# Reading a nanobody interface with a SnoaL-like protein

The target was a SnoaL-like domain-containing protein. Its binding site was a mostly helical surface where hydrophobic side chains lay among acidic and other polar ones.

Target sequence: MSAASSETEQSRAIVEAMFAAANNGDVEGVLSFLADDVTVIEPLFMPFGKTYHGKDEFLGLAQVLPKYLDVSSITVHHTIADGDRVAACVGITDVAAGKLTQFIEQFTIKDGKIVENRVFYHDAGSLIDMPKVV

Starting binder, a 122-residue nanobody: QVQLVESGGGLVQAGGSLRLSCAASGLTFSKYSMGWFRQAPGKEREFVAAIFSGGYPLYADSVKGRFTISRDNSKNTQYLQMNSLKPEDTAVYYCAADKNWLLLIPGKVQYWGQGTQVTVSS

The predicted pose of the binder on its target:
């Protein structure tokens, strides 16, 4: 297996293990895959939209998200990986609308840790007009 | 049946300290995240601190640097050391327990204690 192919599968495995920890409610498991200086980028049009820096701000996002998105409903349909990049194609239920919404989480891996997570929503639905909470 | 019992509340002057304890029974303590919420009169219950099952702590911005959360799995007890107390910290403090992300959301927390009053005089 080439070094590039091994990096791709290592990057994919990290992201998949992080989602498995999240699905089990294992907060510290999720944190273990994040770099201390991780950035999480949520689009500004969402009520929780901003750039979150570090594990504590990530947990601040986790406090807000369940008001809008049912994190227990999260379903990873598949992943696309290339080198140190992984894109997860994900579904989650919009709490207010009671509907599934689709999004992509793009991850950048460095030294075995997630250093960046950028989120792209297919349809913000009812959330786009809600007041900012951050 | 799960029971969470708070102790250590009381009246203290501004700048003083208190240590809250919450003893838990009826659950496998080491598998639970523990936390503290507080509610002042006329306000919504708000997050204060959490300590996750593996020991990672999280604090609300308003208490960071002044409060320290800890847990002792051998005694099924969590603690909140509250230093440099301010009148704004006056509230009923509630112990919370949950196995998952929901500890961070007061309406979703699985188990609550009865609350203990903390009053900080100026």
């Amino acid at each position: 297996m080439s070094a590039a192919s091994s990096e791709t599968e290592q990057s994919r495995a990290i992201v998949e293990a992080m989602f498995a920890a999240a699905n089990n409610g294992d907060v510290e498991g999720v944190l273990s895959f994040l770099a201390d200086d991780v950035t999480v980028i949520e689009p500004l049009f969402m009520p929780f939209g901003k750039t979150y820096h570090g594990k504590d701000e990530f947990l601040g996002l986790a406090q807000v998200l369940p008001k809008y998105l049912d994190v227990s409903s999260i379903t990873v349909h598949h992943t696309i990986a290339d080198g140190d990049r992984v894109a997860a194609c994900v579904g989650i239920t919009d709490v207010a609308a009671g509907k599934l919404t689709q999004f992509i989480e793009q991850f950048t891996i460095k030294d075995g840790k997630i250093v960046e997570n950028r989120v792209f929503y297919h349809d913000a639905g009812s959330l786009i007009d809600m007041p900012k909470v951050v | 049946q799960v029971q969470l019992v708070e102790s250590g509340g009381g009246l203290v002057q501004a700048g003083g300290s208190l240590r809250l304890s919450c003893a838990a029974s009826g659950l496998t303590f080491s598998k639970y995240s523990m936390g503290w919420f507080r509610q002042a009169p006329g306000k919504e219950r708000e997050f204060v601190a959490a300590i996750f099952s593996g020991g990672y702590p999280l604090y609300a911005d308003s208490v960071k640097g002044r409060f320290t959360i800890s847990r002792d799995n051998s005694k099924n007890t969590q603690y909140l050391q509250m230093n440099s107390l301010k009148p704004e910290d006056t509230a009923v403090y509630y112990c919370a327990a949950d196995k998952n992300w929901l500890l961070l959301i007061p309406g979703k927390v699985q188990y609550w204690g009865q609350g203990t009053q903390v009053t900080v005089s100026s």

Numbering is sequential along each chain and follows no antibody scheme. All structures and changes in binding described here were predicted, not measured.

The starting binder relied mainly on two of its complementarity-determining region (CDR) loops. CDR2 lay against target Val27, Glu28, Leu31, Asp56 and Leu59, while CDR3 reached from target Ala22 and Gly25 across to Gln63 and Pro66. Each step introduced substitutions into the current lead, meaning the best binder so far.

## 1. p.Phe52His

Binder Phe52, in CDR2, rested against target Val27 and Glu28. When p.Phe52His was evaluated for its effect on binding, the prediction was strongly unfavorable, and the starting design stayed.

The variant could not be placed reliably on the target, so its contacts were unknown. Histidine is smaller and more polar than phenylalanine and probably made a poorer partner for the valine.

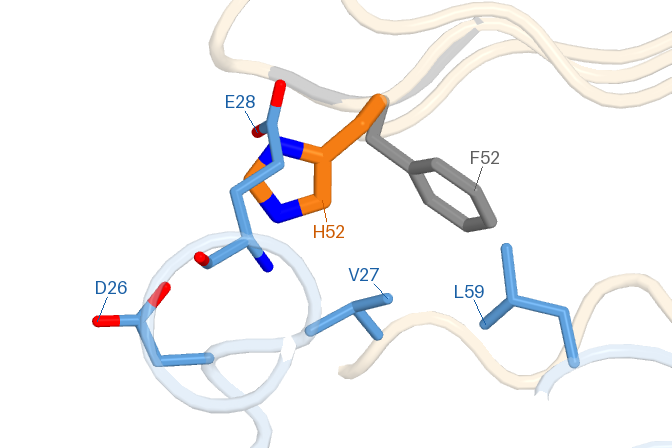
Substitution p.Phe52His laid onto the earlier pose, with the old side chain gray, the new one orange, and target Asp26, Val27, Glu28 and Leu59 blue. Only one of the repeated predictions is pictured each time, with dashes for its possible hydrogen bonds; the text counts only contacts that most of the models share.

## 2. p.Trp101Tyr

In CDR3, binder Trp101 hydrogen-bonded to the backbone of target Ala22 and touched target Gly25, Val27, Val30, Phe58, Leu59 and Ala62. As a result of p.Trp101Tyr, much predicted affinity was lost, and tryptophan was retained.

No dependable bound structure emerged. Tyrosine is also aromatic, but it likely could not reproduce the indole's broad surface or hydrogen-bond geometry.

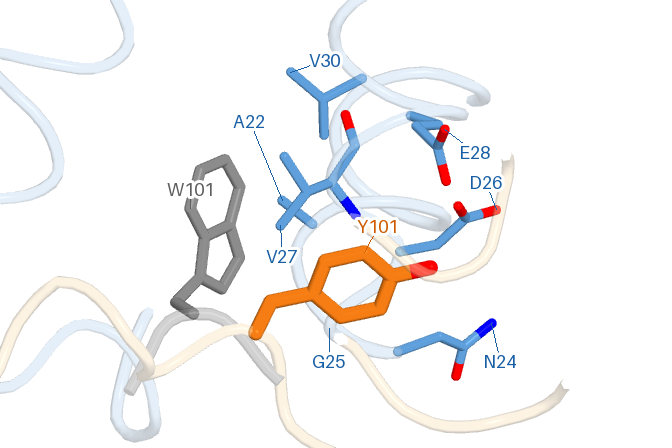
Substitution p.Trp101Tyr overlaid on the earlier pose, near target Ala22, Gly25, Val27 and Val30.

## 3. p.Leu104Ser

Binder Leu104, also in CDR3, leaned on target Gln63. The predicted affinity conferred by p.Leu104Ser trailed far behind that of the current lead, so leucine stayed.

The variant's placement was uncertain. Even a polar residue like glutamine offers methylene groups to pack against, and serine may have been too short and polar to use them.

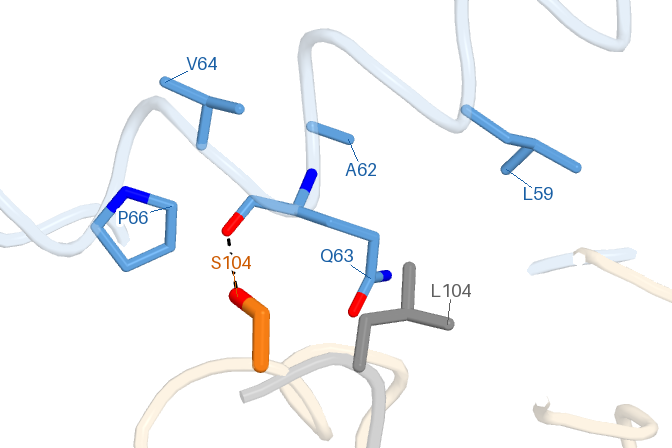
Substitution p.Leu104Ser beside target Ala62, Gln63 and Pro66.

## 4. p.Leu58Tyr

Binder Leu58, in CDR2, contacted target Asp56 and Leu59. Incorporating p.Leu58Tyr was predicted to boost affinity, and this variant became the current lead.

The tyrosine kept those contacts and added a hydrogen bond to the backbone of target Gly60. Elsewhere, the backbone of binder Leu104 gained a hydrogen bond to target Gln63, while binder Ser53 lost its bond to target Glu28. The ring probably preserved leucine's packing while carrying a hydroxyl within reach of a new partner.

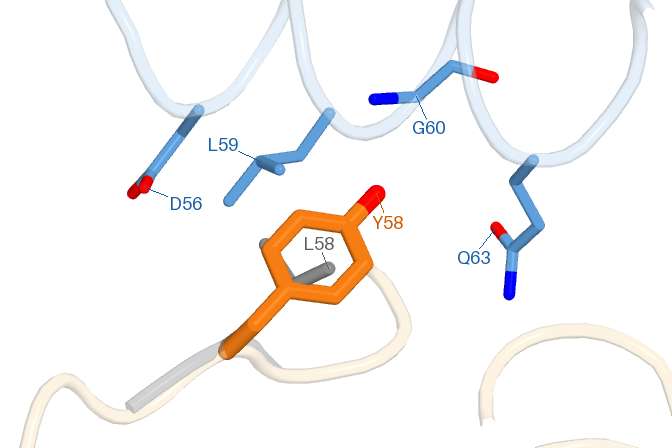
Substitution p.Leu58Tyr with target Asp56, Leu59, Gly60 and Gln63.

## 5. p.Tyr56Glu

Binder Tyr56, in CDR2, lay against target Glu28, Leu31 and Leu59. It hydrogen-bonded to target Asp56 and, through its backbone, to Glu28. Modelled against the target, variant p.Tyr56Glu showed a large loss in affinity and was discarded.

No reliable complex was obtained. Glutamate removed the aromatic surface and brought a negative charge near acidic target residues, either of which could have hurt.

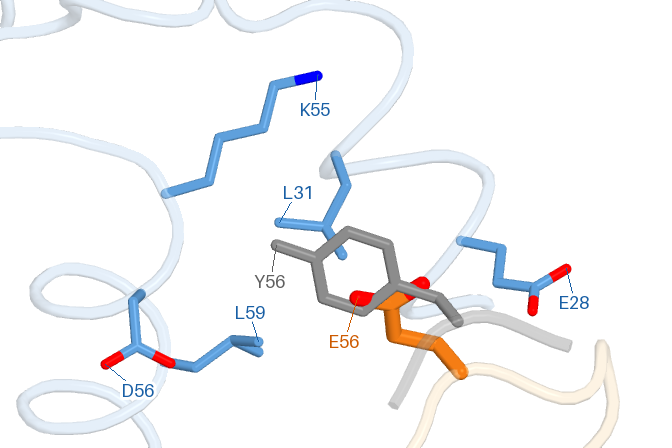
Substitution p.Tyr56Glu among target Glu28, Leu31, Lys55, Asp56 and Leu59.

## 6. p.Tyr56Arg, p.Leu102Val, p.Leu104Asn and p.Ile105Ala

Binder Tyr56, which bridged target Glu28 and Asp56, changed along with three CDR3 residues. Of these, Leu102 had no stable contact, Leu104 met target Gln63, and Ile105 met target Pro66. The combination greatly weakened predicted binding and was dropped.

Binder Arg56 formed a salt bridge with target Asp56 but lacked tyrosine's packing against Glu28 and Leu59. Binder Val102 grazed target Gln63, binder Asn104 rested on it, and binder Ala105 met target Lys67. Binder Tyr58 also touched that glutamine, but lost its contact with target Asp56 and its bond to Gly60. The salt bridge apparently could not offset the losses, although no single substitution could be blamed.

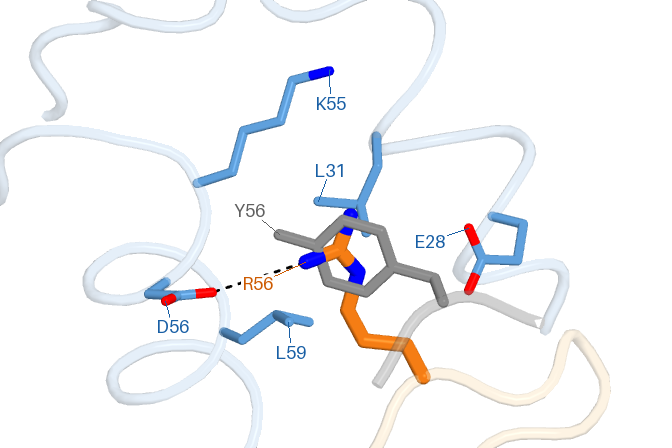
Substitution p.Tyr56Arg with target Glu28, Leu31, Asp56 and Leu59.

## 7. p.Gly54Lys, p.Gly55Lys, p.Tyr56Glu and p.Ile105Phe

The backbones of binder Gly54, Gly55 and Tyr56 hydrogen-bonded to target Glu28, and binder Ile105 touched target Pro66. These substitutions were evaluated together, and the computed verdict on binding was strongly unfavorable. None was kept.

The bound arrangement was unresolved. The set included p.Tyr56Glu, already damaging alone, so it revealed little about the other substitutions except that they did not rescue it.

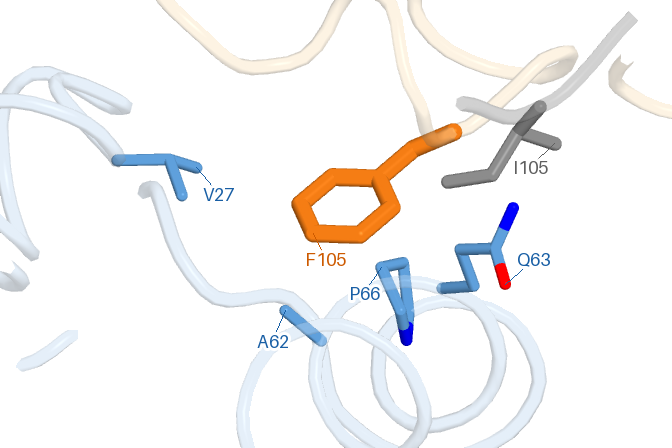
Substitution p.Ile105Phe near target Val27, Ala62, Gln63 and Pro66.

## 8. p.Ser53Ala, p.Tyr56Phe, p.Tyr58Phe and p.Trp101Phe

In the current lead, binder Ser53 brushed target Glu28, and binder Tyr56 and Tyr58 hydrogen-bonded to target Asp56 and Gly60, respectively. Binder Trp101 at this stage packed only against target Val27. As a result of the four substitutions, predicted affinity fell sharply, and the current lead stood.

The model offered no trustworthy placement. Each substitution removed a side-chain hydrogen-bonding group, suggesting that aromatic rings alone were insufficient, though the individual effects could not be separated.

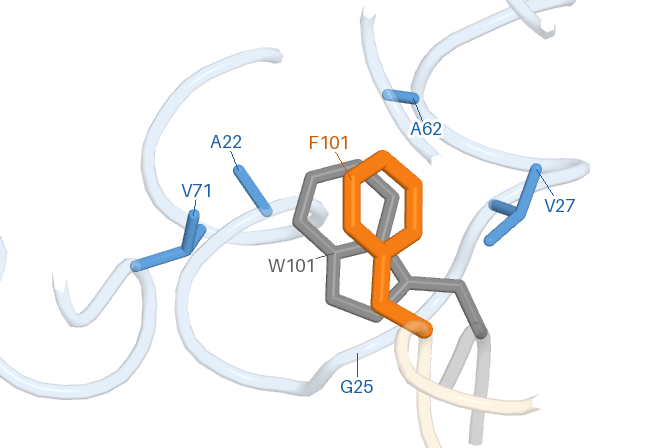
Substitution p.Trp101Phe with target Ala22, Gly25, Val27 and Ala62.

## 9. p.Phe52Ile, p.Gly54Lys, p.Tyr58Phe and p.Ile105Val

Binder Phe52 covered target Val27 and, like binder Gly54, engaged target Glu28. Binder Tyr58 bonded to target Gly60, and binder Ile105 touched target Pro66. The affinity expected from this set fell far short of the current lead's, and it was set aside.

With no credible complex, the cause remained open. Reduced hydrophobic surface, a missing hydroxyl and a lysine crowding the loop were all plausible contributors.

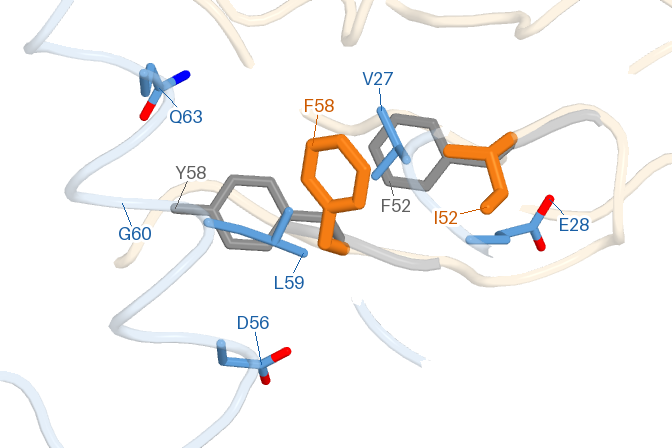
Substitutions p.Tyr58Phe and p.Phe52Ile laid onto the earlier pose, with target Val27, Glu28, Asp56, Leu59 and Gly60.

## 10. p.Gly55Asp

Binder Gly55, in CDR2, made a backbone hydrogen bond to target Glu28. Incorporating p.Gly55Asp was predicted to reduce affinity severely, so glycine remained.

New contacts could not be assigned. Aspartate may have repelled target Glu28, or the loop may have needed a backbone conformation that glycine adopts more easily.

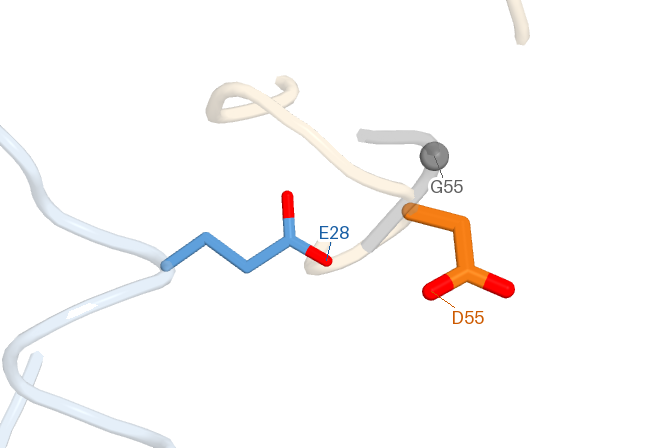
Substitution p.Gly55Asp beside target Glu28.

## 11. p.Leu102Ala

Binder Leu102, in CDR3, had no persistent contact with the target. Variant p.Leu102Ala showed a gain in computed affinity and became the current lead, carrying Tyr58 with it.

Alanine made no lasting contact either, although binder Ser53 gained a backbone hydrogen bond to target Glu28. Contacts at the substituted position did not explain the gain, which may have come from a change in how the loops settled.

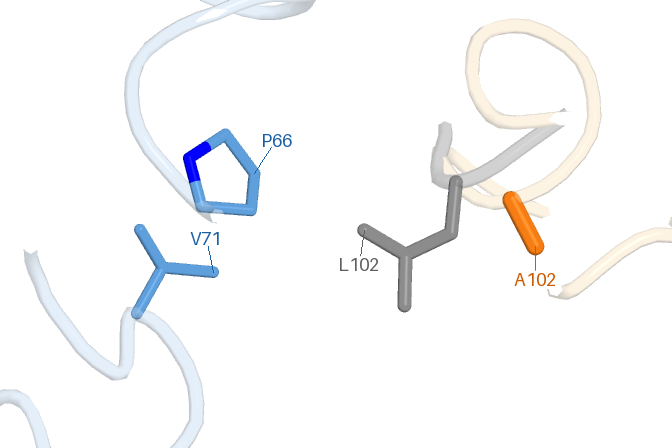
Substitution p.Leu102Ala with target Pro66 and Val71.

## 12. p.Tyr58Ala

Binder Tyr58 now lay against target Asp56, Leu59 and Gln63, hydrogen-bonding to that glutamine and to the backbone of target Gly60. Substitution p.Tyr58Ala greatly weakened predicted binding, and tyrosine stayed.

The variant found no well-defined position on the target. A methyl group presumably could supply neither the packing that leucine and tyrosine shared nor the hydrogen bonds that tyrosine added.

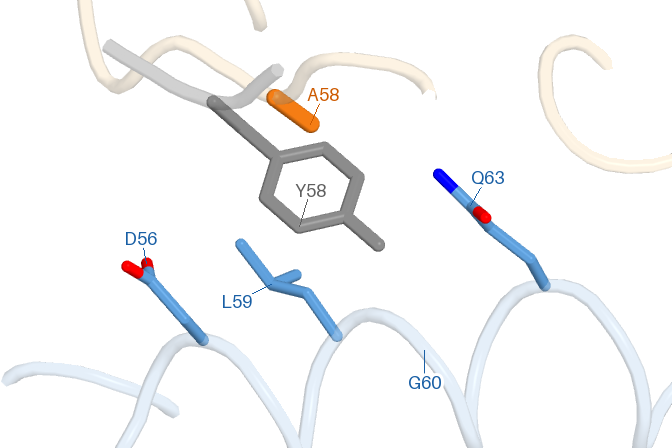
Substitution p.Tyr58Ala with target Asp56, Leu59, Gly60 and Gln63.

## 13. p.Asn100Gly

Binder Asn100, in CDR3, sat against target Gly25. When p.Asn100Gly was evaluated, its predicted effect on binding was roughly neutral, and the current lead was kept.

Glycine only skimmed target Gly25 and Val27. Binder Ser53 lost its backbone bond to target Glu28, and binder Trp101 lost contact with target Phe58 and Ala62. The asparagine side chain, and perhaps those contacts, seemed to contribute little overall.

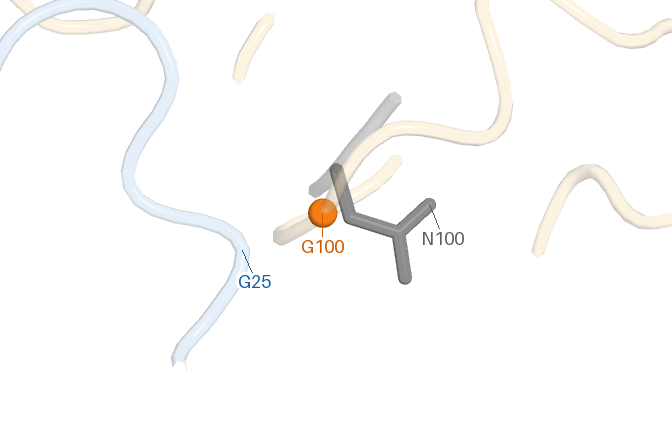
Substitution p.Asn100Gly beside target Gly25.

## 14. p.Ser53Thr, p.Asn100Gly, p.Ile105Leu and p.Gln110Asp

Binder Ser53 hydrogen-bonded to target Glu28. In the binder's CDR3, Asn100 touched target Gly25, Ile105 touched target Pro66, and Gln110 had no regular partner. As a result of these substitutions, predicted affinity was gained, and all four entered the current lead.

Binder Leu105 reached target Ala62 as well as Pro66, which binder Pro106 now also contacted. Binder Thr53 and Gly100 made only glancing contacts, and Asp110 made no steady one. Binder Gly55 lost its bond to target Glu28, binder Tyr56 stopped packing against that glutamate, and binder Trp101 left target Phe58. Better hydrophobic fit around target Pro66 may have outweighed these losses, but no substitution could be credited alone.

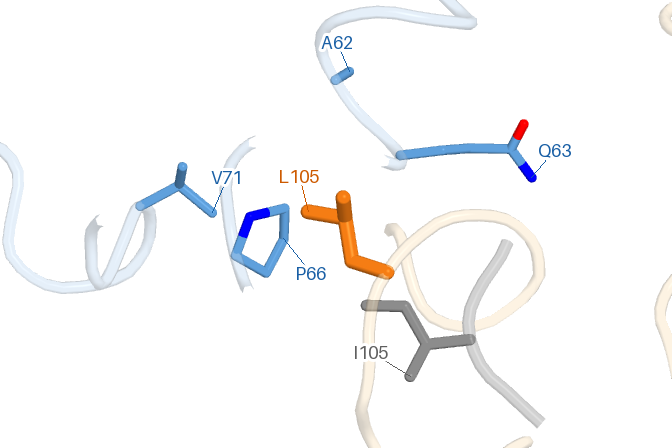
Substitution p.Ile105Leu, with the old binder laid onto the new pose, near target Ala62, Gln63 and Pro66.

## 15. p.Phe52Arg, p.Tyr56Trp, p.Lys99Leu and p.Gly100Ser

Binder Phe52 covered target Val27, Glu28 and Leu31. Binder Tyr56 touched target Leu31, Lys55 and Leu59 and bonded to Glu28 and Asp56, while binder Lys99 and Gly100 grazed target Gly25. Modelled against the target, this variant showed a large loss in affinity and was not carried forward.

Its binding geometry was uncertain. Arginine may have suited the hydrophobic patch poorly, and tryptophan may not have fitted in tyrosine's place, but neither was tested alone.

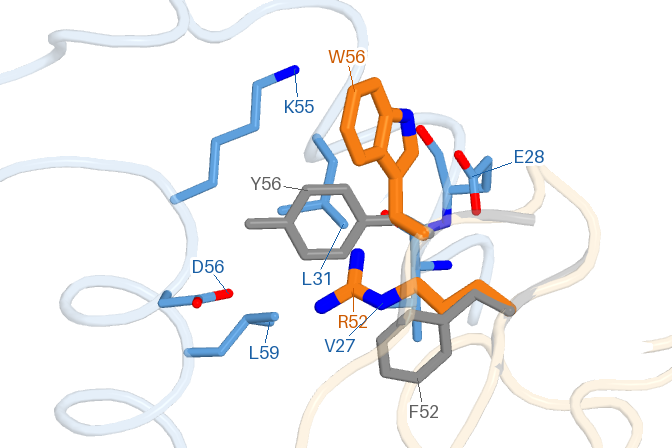
Substitutions p.Tyr56Trp and p.Phe52Arg overlaid on the earlier pose, with target Val27, Glu28, Leu31, Asp56 and Leu59.

## 16. p.Lys31Ser, p.Leu103Ile, p.Leu105Phe and p.Lys108Glu

Binder Leu105 contacted target Ala62 and Pro66, whereas binder Lys31 in CDR1 and Leu103 and Lys108 in CDR3 had no consistent partners. Together, the substitutions left predicted binding about unchanged and were not adopted.

Binder Phe105 additionally touched target Gln63, while the other new residues stayed unengaged. Binder Thr53 and Gly55 gained hydrogen bonds to target Glu28, but binder Pro106 lost contact with target Pro66. There appeared to be room for a ring here, with gains and losses perhaps cancelling.

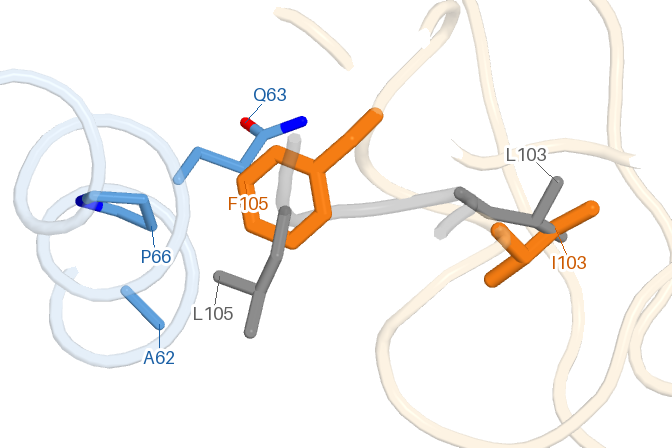
Substitutions p.Leu105Phe and p.Leu103Ile, with the old binder laid onto the new pose, near target Ala62, Gln63 and Pro66.

## What this target wanted from a binder

The best design came from step 14 and carried p.Ser53Thr, p.Leu58Tyr, p.Asn100Gly, p.Leu102Ala, p.Ile105Leu and p.Gln110Asp. It was predicted to bind far better than the starting nanobody, and its interface was modelled with confidence.

Final sequence: QVQLVESGGGLVQAGGSLRLSCAASGLTFSKYSMGWFRQAPGKEREFVAAIFTGGYPYYADSVKGRFTISRDNSKNTQYLQMNSLKPEDTAVYYCAADKGWALLLPGKVDYWGQGTQVTVSS

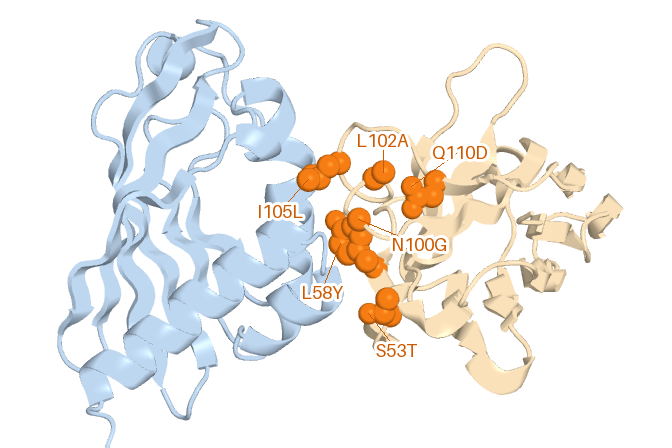
The final complex, with the target pale blue, the binder pale orange, and side chains that differ from the start as orange spheres.

The predictions favored an aromatic core at binder positions 52, 56, 58 and 101. Binder Phe52 supplied a nonpolar ring over target Val27 and Leu31. Binder Tyr56 and Tyr58 combined packing against target Leu59 with hydrogen bonds, the former to target Asp56 and the latter to Gly60 and Gln63. Binder Trp101 covered target Gly25, Val27 and Val30 while bonding to the backbone of Ala22.

Around that core, they favored retaining binder Gly54 and Gly55, in the loop whose backbone held target Glu28, and hydrophobic side chains at binder positions 104 to 106 against target Ala62, Gln63 and Pro66. Alanine was preferred to leucine at binder position 102, and position 100 tolerated glycine.

The predictions argued against acidic residues at binder positions 55 and 56, near target Glu28 and Asp56, and against shrinking the core aromatics or binder Leu104. Every combination that replaced a core aromatic also fared far worse, even one that added a salt bridge.